# Fitting an antibody Fv to a DNA primase

The starting design is an antibody Fv, with a heavy chain (HC) and a light chain (LC), for which the calculation finds no reliable placement on its target, a DNA primase from Roseobacteraceae (possibly a single domain).

Target sequence: MRYLIVTCLALLPGATLAANPDCEVMGGIVDKIVAERVEGTEMMAAMETVAADYTGDQERFVGTIPHLTDWVYNGLPEEHLTAEAGQAFATQCAAQ

Starting design: VH: QVQLVQSGAEVKKPGASVKVSCKASGYTSTYIIINWVRQAPGQGLEWMGWINTYGGLTNYAQKVQGRVTMTADTSTSTAYMDLRSLRSDDTAVYYCARDEGGFSISGLSVWGQGTTVTVSS VL: DIVMTQTPLSLSVTPGQPASISCKSSQSLDPILLPSDLYWYLQKPGQPPQLLIYKISNRASGVPDRFSGSGSGTDFTLKISRVEAEDVGIYYCMQGNFFTATFGQGTKVEIK

This is the structural model for those sequences.
């Protein structure tokens, strides 16, 4: 049973969910943060840089950026800082 | 330093709705996740969901999905939890909680005082 | 869903003696691709919960050093080296990841 998936289904009453668009957006956020960490950007600067890309209809994701940034900078081992990180996150997010 | 102050106790009949408020002090432009946790009399803690107060992104526990709506008003630094179609087993103390640093969704270092909601016929 | 199972559910301790509380998760809490962590909370009588331990073993601010957390994978432990009267209450472990959180059932600690 997956709490996040149930929340996403409530926002989309259709109940059919092979893909989760919110999870794809957040996977993209993870990829941007990973790129910043690989480039050696300081964590707070990375957070601000990434947040600048999320405007208009995507502004609702801005609040997730601090938590994802902390995880990428302080929770992920260096061997997991790869170009696949965002898609792996999106897949795990969709399975929740 | 950061404090969460909740609205007062509520008594409701089955089928009604309740809206609990949670006002934060000591933050300004930081992105804040507010979690809601309830505790039925004599029972353990039950996580209900969280809201990102900037932009309104939410995630709800499966048990309350479809009956709960969490919202926020950033101009007043207040989060709200609206629980609909109340049943007697919704009788509980409802807490809001957050991480003081604002980076962790789940490291709930700051808790509101709790709001007692009683659902009785 | 991750289920968190605490044992024992109730513990009666002579003041000054140690106490130990076990928390087991239904799945490993070390998923490399998601933030996932273990926390301990104390709820004293008549109070909201308070954070004791974050990220398995880190004491929150103001928490006495007689409290320690340990564990990995699915098995986690909170230890109180010498129980004092102010330690009475209900202890909860909690798993939190980016999406959801799950509490254990709680362990009531009383003084004999």
């Amino acid at each position: 049973m997956r709490y996040l998936i149930v929340t996403c289904l409530a926002l989309l009453p259709g109940a059919t969910l092979a893909a989760n668009p919110d999870c794809e957006v957040m996977g993209g956020i993870v990829d941007k943060i990973v790129a910043e960490r690989v480039e050696g950007t300081e964590m707070m600067a990375a957070m601000e840089t990434v947040a600048a890309d999320y405007t208009g209809d995507q502004e609702r994701f801005v609040g997730t950026i601090p938590h994802l940034t902390d995880w990428v900078y302080n929770g992920l081992p260096e061997e997991h800082l790869t170009a696949e990180a965002g898609q792996a996150f999106a897949t795990q997010c969709a399975a929740q | 330093q950061v404090q969460l102050v909740q609205s007062g106790a509520e008594v409701k009949k089955p089928g009604a709705s309740v809206k609990v408020s949670c006002k934060a002090s000591g933050y300004t432009s930081t992105y804040i996740i507010i979690n809601w946790v309830r505790q039925a009399p004599g029972q353990g803690l039950e996580w209900m969901g969280w809201i990102n107060t900037y932009g309104g992104l939410t995630n709800y526990a499966q048990k309350v999905q479809g009956r709960v709506t969490m919202t926020a008003d950033t101009s007043t630094s207040t989060a709200y939890m609206d629980l609909r179609s109340l049943r007697s087993d919704d009788t509980a103390v409802y807490y809001c909680a957050r991480d003081e640093g604002g980076f962790s969704i789940s490291g709930l270092s700051v808790w509101g005082q709790g709001t007692t909601v009683t659902v009785s016929s | 869903d991750i289920v968190m199972t605490q044992t024992p559910l109730s513990l009666s301790v002579t003041p000054g003696q140690p106490a130990s509380i076990s928390c087991k998760s239904s799945q490993s809490l070390d998923p490399i691709l998601l933030p996932s962590d273990l926390y301990w909370y104390l709820q004293k009588p008549g109070q909201p919960p308070q954070l004791l331990i974050y990220k398995i073993s880190n004491r929150a601010s103001g928490v006495p050093d007689r409290f320690s957390g340990s564990g990995s994978g699915t098995d986690f432990t909170l230890k109180i080296s010498r129980v004092e009267a102010e330690d009475v209450g209900i202890y909860y472990c909690m798993q939190g990841n980016f999406f959801t959180a799950t509490f254990g059932q709680g362990t009531k600690v009383e003084i004999k």

Every structure and outcome here is computed, not measured. Binder residues are marked HC or LC and numbered sequentially along each chain; unmarked residues belong to the target. Each candidate is made from and compared with the current lead, initially the starting design.

## 1. HC positions 55, 57 and 102

The HC mutations are G to S at position 55, L to G at position 57 and G to L at position 102. The candidate is predicted to bind worse. Neither it nor the lead docks reliably, so contacts cannot explain the cost of these CDR-H2 and CDR-H3 changes.

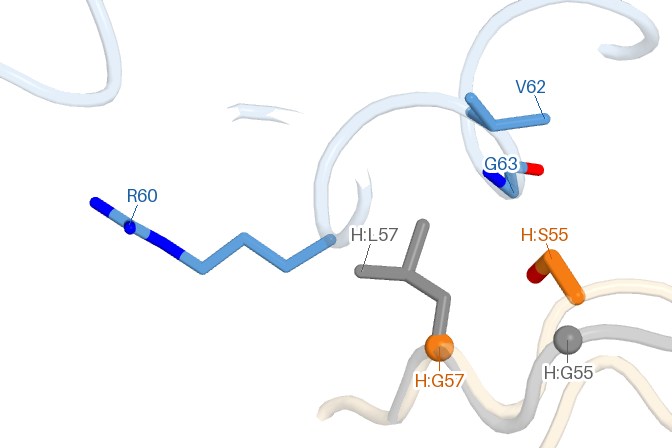
HC G55S and L57G near target R60, V62 and G63, with the old binder overlaid on the new pose, old side chains gray, new ones orange and target residues blue. The close-ups each come from a single predicted structure, whose polar contacts are dashed; a bond that most other predictions lack is treated as absent in the text.

## 2. HC position 52, LC positions 97 and 98

HC N to K at position 52 joins LC N to S at position 97 and F to Y at position 98. The calculation disfavors the set. It adds a positive charge to CDR-H2 and hydroxyls to CDR-L3, but without a dependable pose the cause remains unknown.

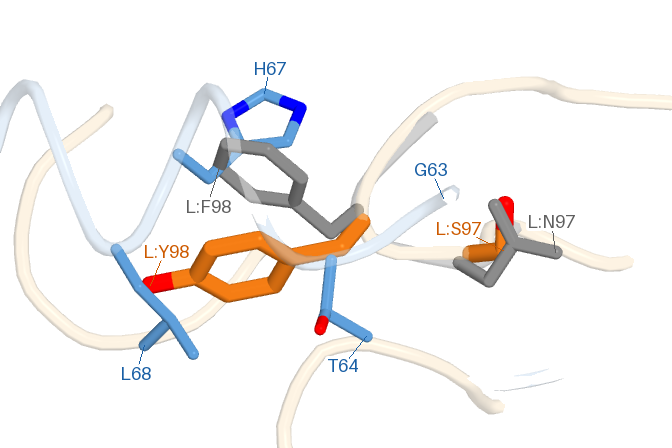
LC F98Y and N97S near target T64, H67 and L68, with the old binder overlaid on the new pose.

## 3. HC position 55, LC positions 35 and 97

HC G to R at position 55, with LC P to I at position 35 and N to L at position 97, is predicted to impair binding. Replacing glycine and proline can alter loop shape, though the placement is too uncertain to support an explanation.

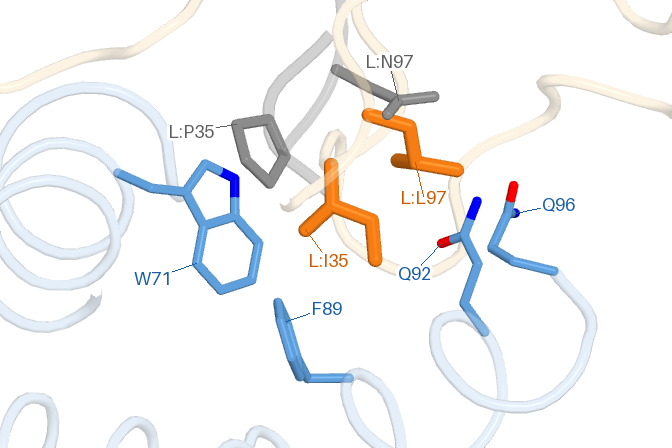
LC P35I and N97L near target W71, F89 and Q92.

## 4. HC positions 31 and 59, LC position 35

This candidate carries HC Y to S at position 31 and N to Q at position 59, plus LC P to Q at position 35. Predicted binding is about the same. HC S31 hydrogen-bonds to the G63 backbone and LC Q35 lies against W71 and F89, while HC Q59 finds no consistent partner. These contacts bring no net advantage, and the lead stands.

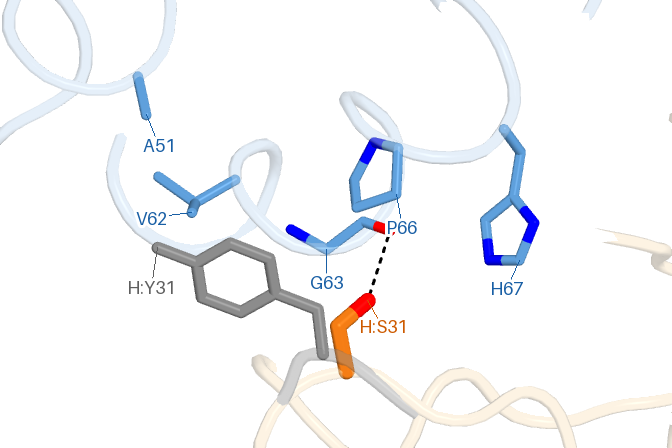
HC Y31S near target V62, G63 and P66.

## 5. HC positions 33 and 105, LC position 102

HC I to L at position 33 and I to V at position 105, with LC T to R at position 102, leave predicted binding essentially unchanged. Of the three, only HC L33 in CDR-H1 keeps contact with the target, at H67. Both HC mutations preserve aliphatic character, which may explain the lack of effect. None is kept.

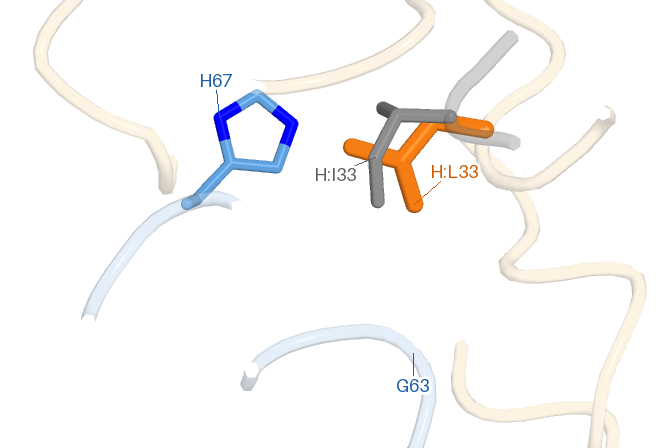
HC I33L near target G63 and H67.

## 6. HC positions 103 and 104, LC position 34

Here HC F to S at position 103 and S to Q at position 104 accompany LC L to V at position 34. The calculation shows no clear preference. LC V34 meets Q92, but in CDR-H3, HC S103 only grazes M43, M44, M47, P66 and D70, and HC Q104 brushes D70. Such glancing contacts probably add little. The starting design remains the lead.

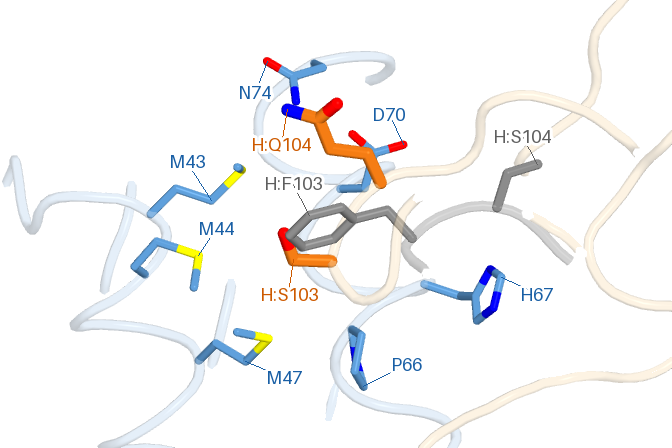
HC F103S and S104Q near target M43, M44, M47, P66 and D70.

## 7. HC positions 55 and 102, LC position 98

With HC G to W at position 55, HC G to L at position 102 and LC F to D at position 98, the Fv is predicted to bind worse. Two glycines gain bulk and an aromatic ring becomes a charge, but no trustworthy pose shows which matters.

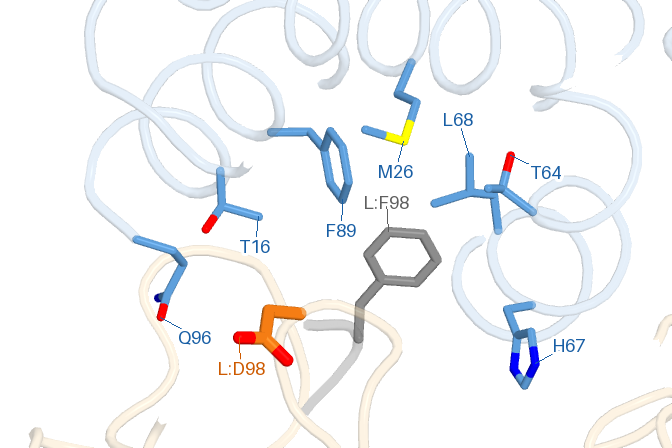
LC F98D near target H67, L68 and F89.

## 8. HC positions 57 and 59, LC position 30

The mutations are HC L to F at position 57, HC N to T at position 59 and LC D to S at position 30. This candidate is predicted to bind better and becomes the current lead.

In CDR-H2, HC F57 rests against M26 and C93, and HC T59 against Q96. LC S30 in CDR-L1 has no stable target contact. An aromatic ring suits nonpolar, sulfur-containing side chains, so HC F57 plausibly helps, although the three contributions cannot be separated.

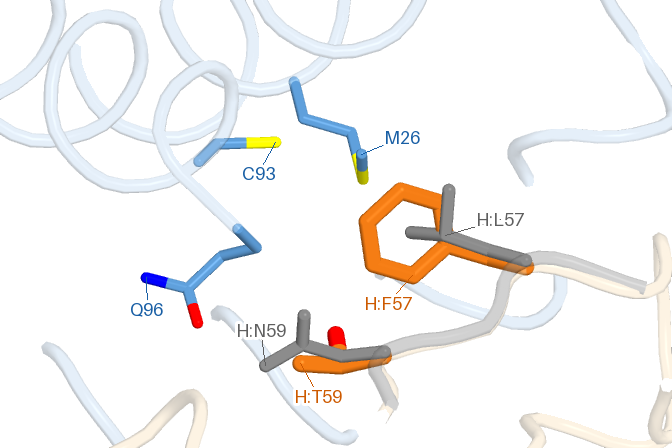
HC L57F and N59T near target M26, C93 and Q96, with the old binder overlaid on the new pose.

## 9. HC positions 54 and 55, LC position 98

HC Y to E at position 54 and G to I at position 55, with LC F to G at position 98, are strongly disfavored by the calculation. In the lead, HC Y54 contacts R60 and G63, HC G55 skims R60, and LC F98 nestles against H67, L68 and F89. The candidate has no reliable placement, perhaps because it gives up two packing rings.

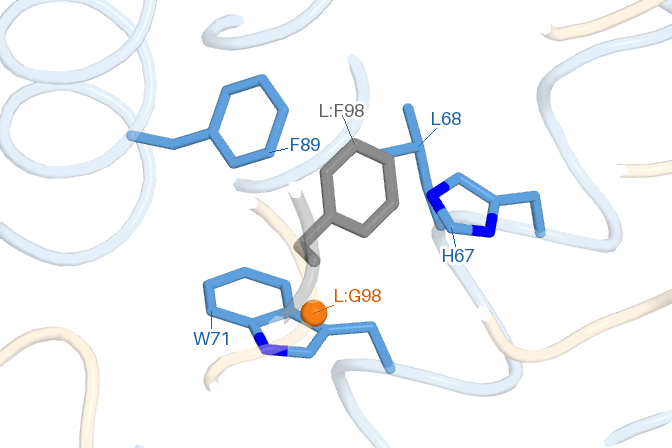
LC F98G near target H67, L68, W71 and F89.

## 10. LC positions 33, 34 and 98

The LC receives L to R at position 33, L to T at position 34 and F to Q at position 98. Together they are predicted to impair binding. Previously LC L33 touches A88, LC L34 meets W71 and Q92, and LC F98 covers H67, L68 and F89; afterward the pose is uncertain. Polar replacements seem poorly matched to this largely nonpolar surface.

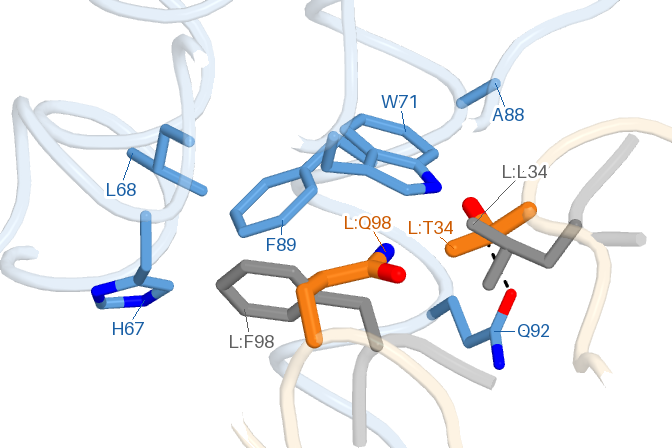
LC F98Q and L34T near target L68, W71, F89 and Q92.

## 11. HC position 101, LC positions 34 and 37

HC G to I at position 101 is combined with LC L to P at position 34 and D to W at position 37. The combination is predicted to improve binding greatly and becomes the current lead.

LC D37 has no persistent target contact, whereas LC W37 packs against W71 and G75 and hydrogen-bonds to the G75 backbone. Tryptophan suits both roles, offering a broad ring and an NH donor. LC P34 retains W71, loses Q92 and may stiffen CDR-L1. HC I101, like the glycine it replaces, has no regular target partner.

Elsewhere, HC I105 gains packing with W71 and G75, and LC P35 with L76. A closer fit around W71 probably explains the gain, but no single mutation can claim it.

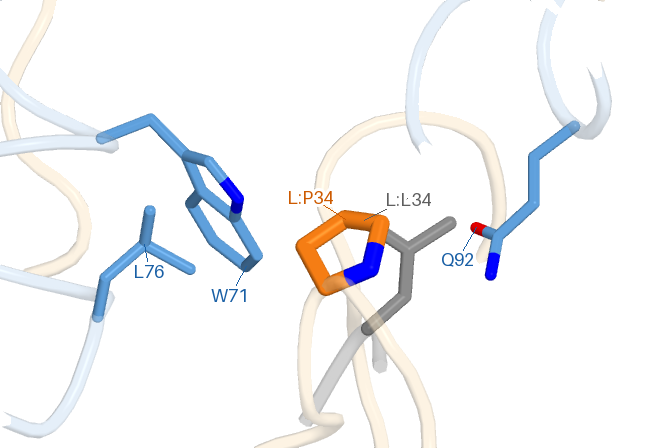
LC L34P near target W71, L76 and Q92.

## 12. HC position 57, LC positions 33 and 35

After HC F to Y at position 57, LC L to Y at position 33 and LC P to F at position 35, the Fv is predicted to bind far worse.

HC Y57 keeps T64 but loses M26 and F61, nonpolar neighbors that may not suit its hydroxyl. LC Y33 keeps A88 and reaches W71 and L76, giving up H80 and a backbone hydrogen bond to Q92. LC F35 trades L76, P77 and H80 for W71. HC W50 also loses H67, and HC I105 loses W71 and G75, suggesting that the added bulk disturbs the wider fit.

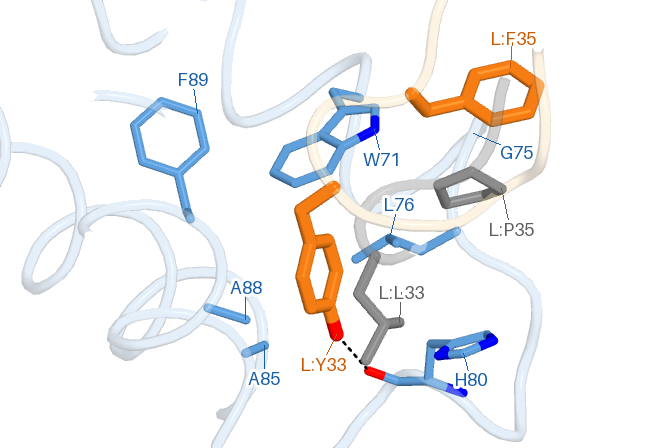
LC L33Y and P35F near target W71, L76, H80 and A88.

## 13. HC positions 31 and 57, LC position 55

This candidate has HC Y to W at position 31, HC F to L at position 57 and LC K to T at position 55. The calculation strongly disfavors it.

HC W31 retains V62 and P66 but exchanges G63 for M47. HC L57 touches G63 instead of M26, F61 and T64. In CDR-L2, LC T55 lacks the lysine's hydrogen bond to the N74 backbone, perhaps for want of reach.

The pose shifts: HC F103 gains M44, LC I32 gains H80 and LC L33 gains W71, while HC Y54 leaves G63 and HC I105 leaves W71 and G75. The new contacts apparently do not repay the losses.

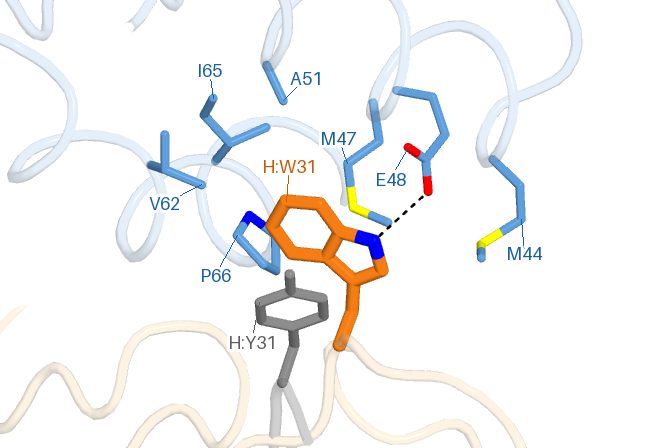
HC Y31W near target M47, V62 and P66.

## 14. HC position 103, LC positions 33 and 35

HC F to L at position 103, with LC L to D at position 33 and P to D at position 35, is predicted to impair binding severely. The lead sets HC F103 against P66, H67 and D70, while LC L33 and LC P35 together cover L76, P77, H80 and A88. The candidate no longer docks convincingly. Losing a ring and placing two carboxylates at packing positions could both contribute.

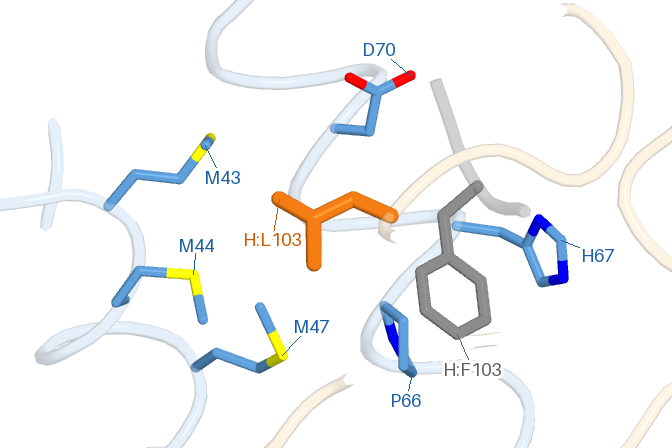
HC F103L near target P66, H67 and D70.

## 15. HC positions 31 and 33, LC position 37

The mutations are HC Y to F at position 31, HC I to L at position 33 and LC W to L at position 37. The result is predicted to bind much worse.

HC F31 keeps V62 and P66 but loses G63, and HC L33 still meets H67. LC L37 loses the tryptophan's packing and hydrogen bond, although LC P35 now reaches W71. Since HC L33 also appears in the neutral candidate 5, the missing tryptophan is the likeliest cause, with HC F31 a possible contributor.

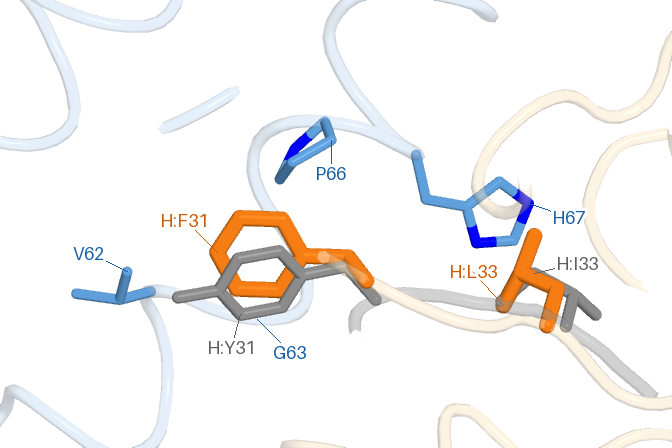
HC Y31F and I33L near target V62, G63, P66 and H67.

## What this target wants from a binder

Candidate 11 is the best design, with a confidently modelled interface and far better predicted binding than the start. It carries HC F57, HC T59 and LC S30 from candidate 8, plus HC I101, LC P34 and LC W37.

Final design: VH: QVQLVQSGAEVKKPGASVKVSCKASGYTSTYIIINWVRQAPGQGLEWMGWINTYGGFTTYAQKVQGRVTMTADTSTSTAYMDLRSLRSDDTAVYYCARDEIGFSISGLSVWGQGTTVTVSS VL: DIVMTQTPLSLSVTPGQPASISCKSSQSLSPILPPSWLYWYLQKPGQPPQLLIYKISNRASGVPDRFSGSGSGTDFTLKISRVEAEDVGIYYCMQGNFFTATFGQGTKVEIK

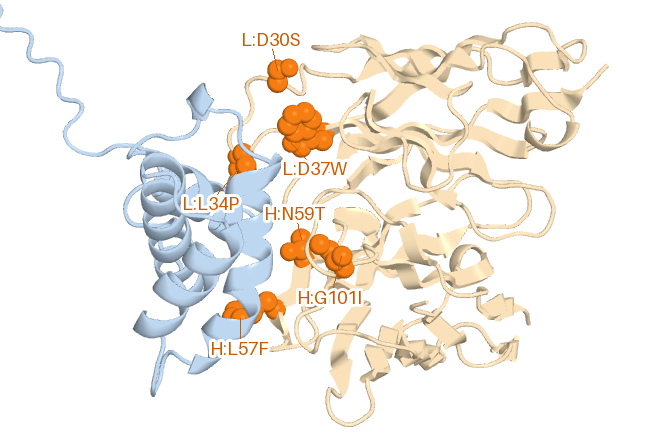
The final complex, with the target pale blue, the binder pale orange and side chains that differ from the start as orange spheres.

The predictions favor aromatic and nonpolar side chains spread across the target's helices. On the HC, F57 covers target M26, F61 and T64, while HC Y31, I33, W50, Y54 and F103 line the target stretch from V62 to D70. LC F98 and LC F99 supply rings around F89.

Around W71, the favored combination is tryptophan at LC 37, aliphatic HC I105 and compact LC P34, with LC L33 and LC P35 extending toward H80. Hydrogen bonds complement this packing: HC N52, LC K55 and LC W37 reach the backbones of G63, N74 and G75, respectively, and the backbones of HC I105 and LC L33 bond to D70 and Q92.

The predictions disfavor candidates that put charges or large rings at LC 33 and 35, replace phenylalanine at HC 57 or LC 98, or shrink LC W37. Because every candidate changes several residues at once, these preferences are inferences from combinations.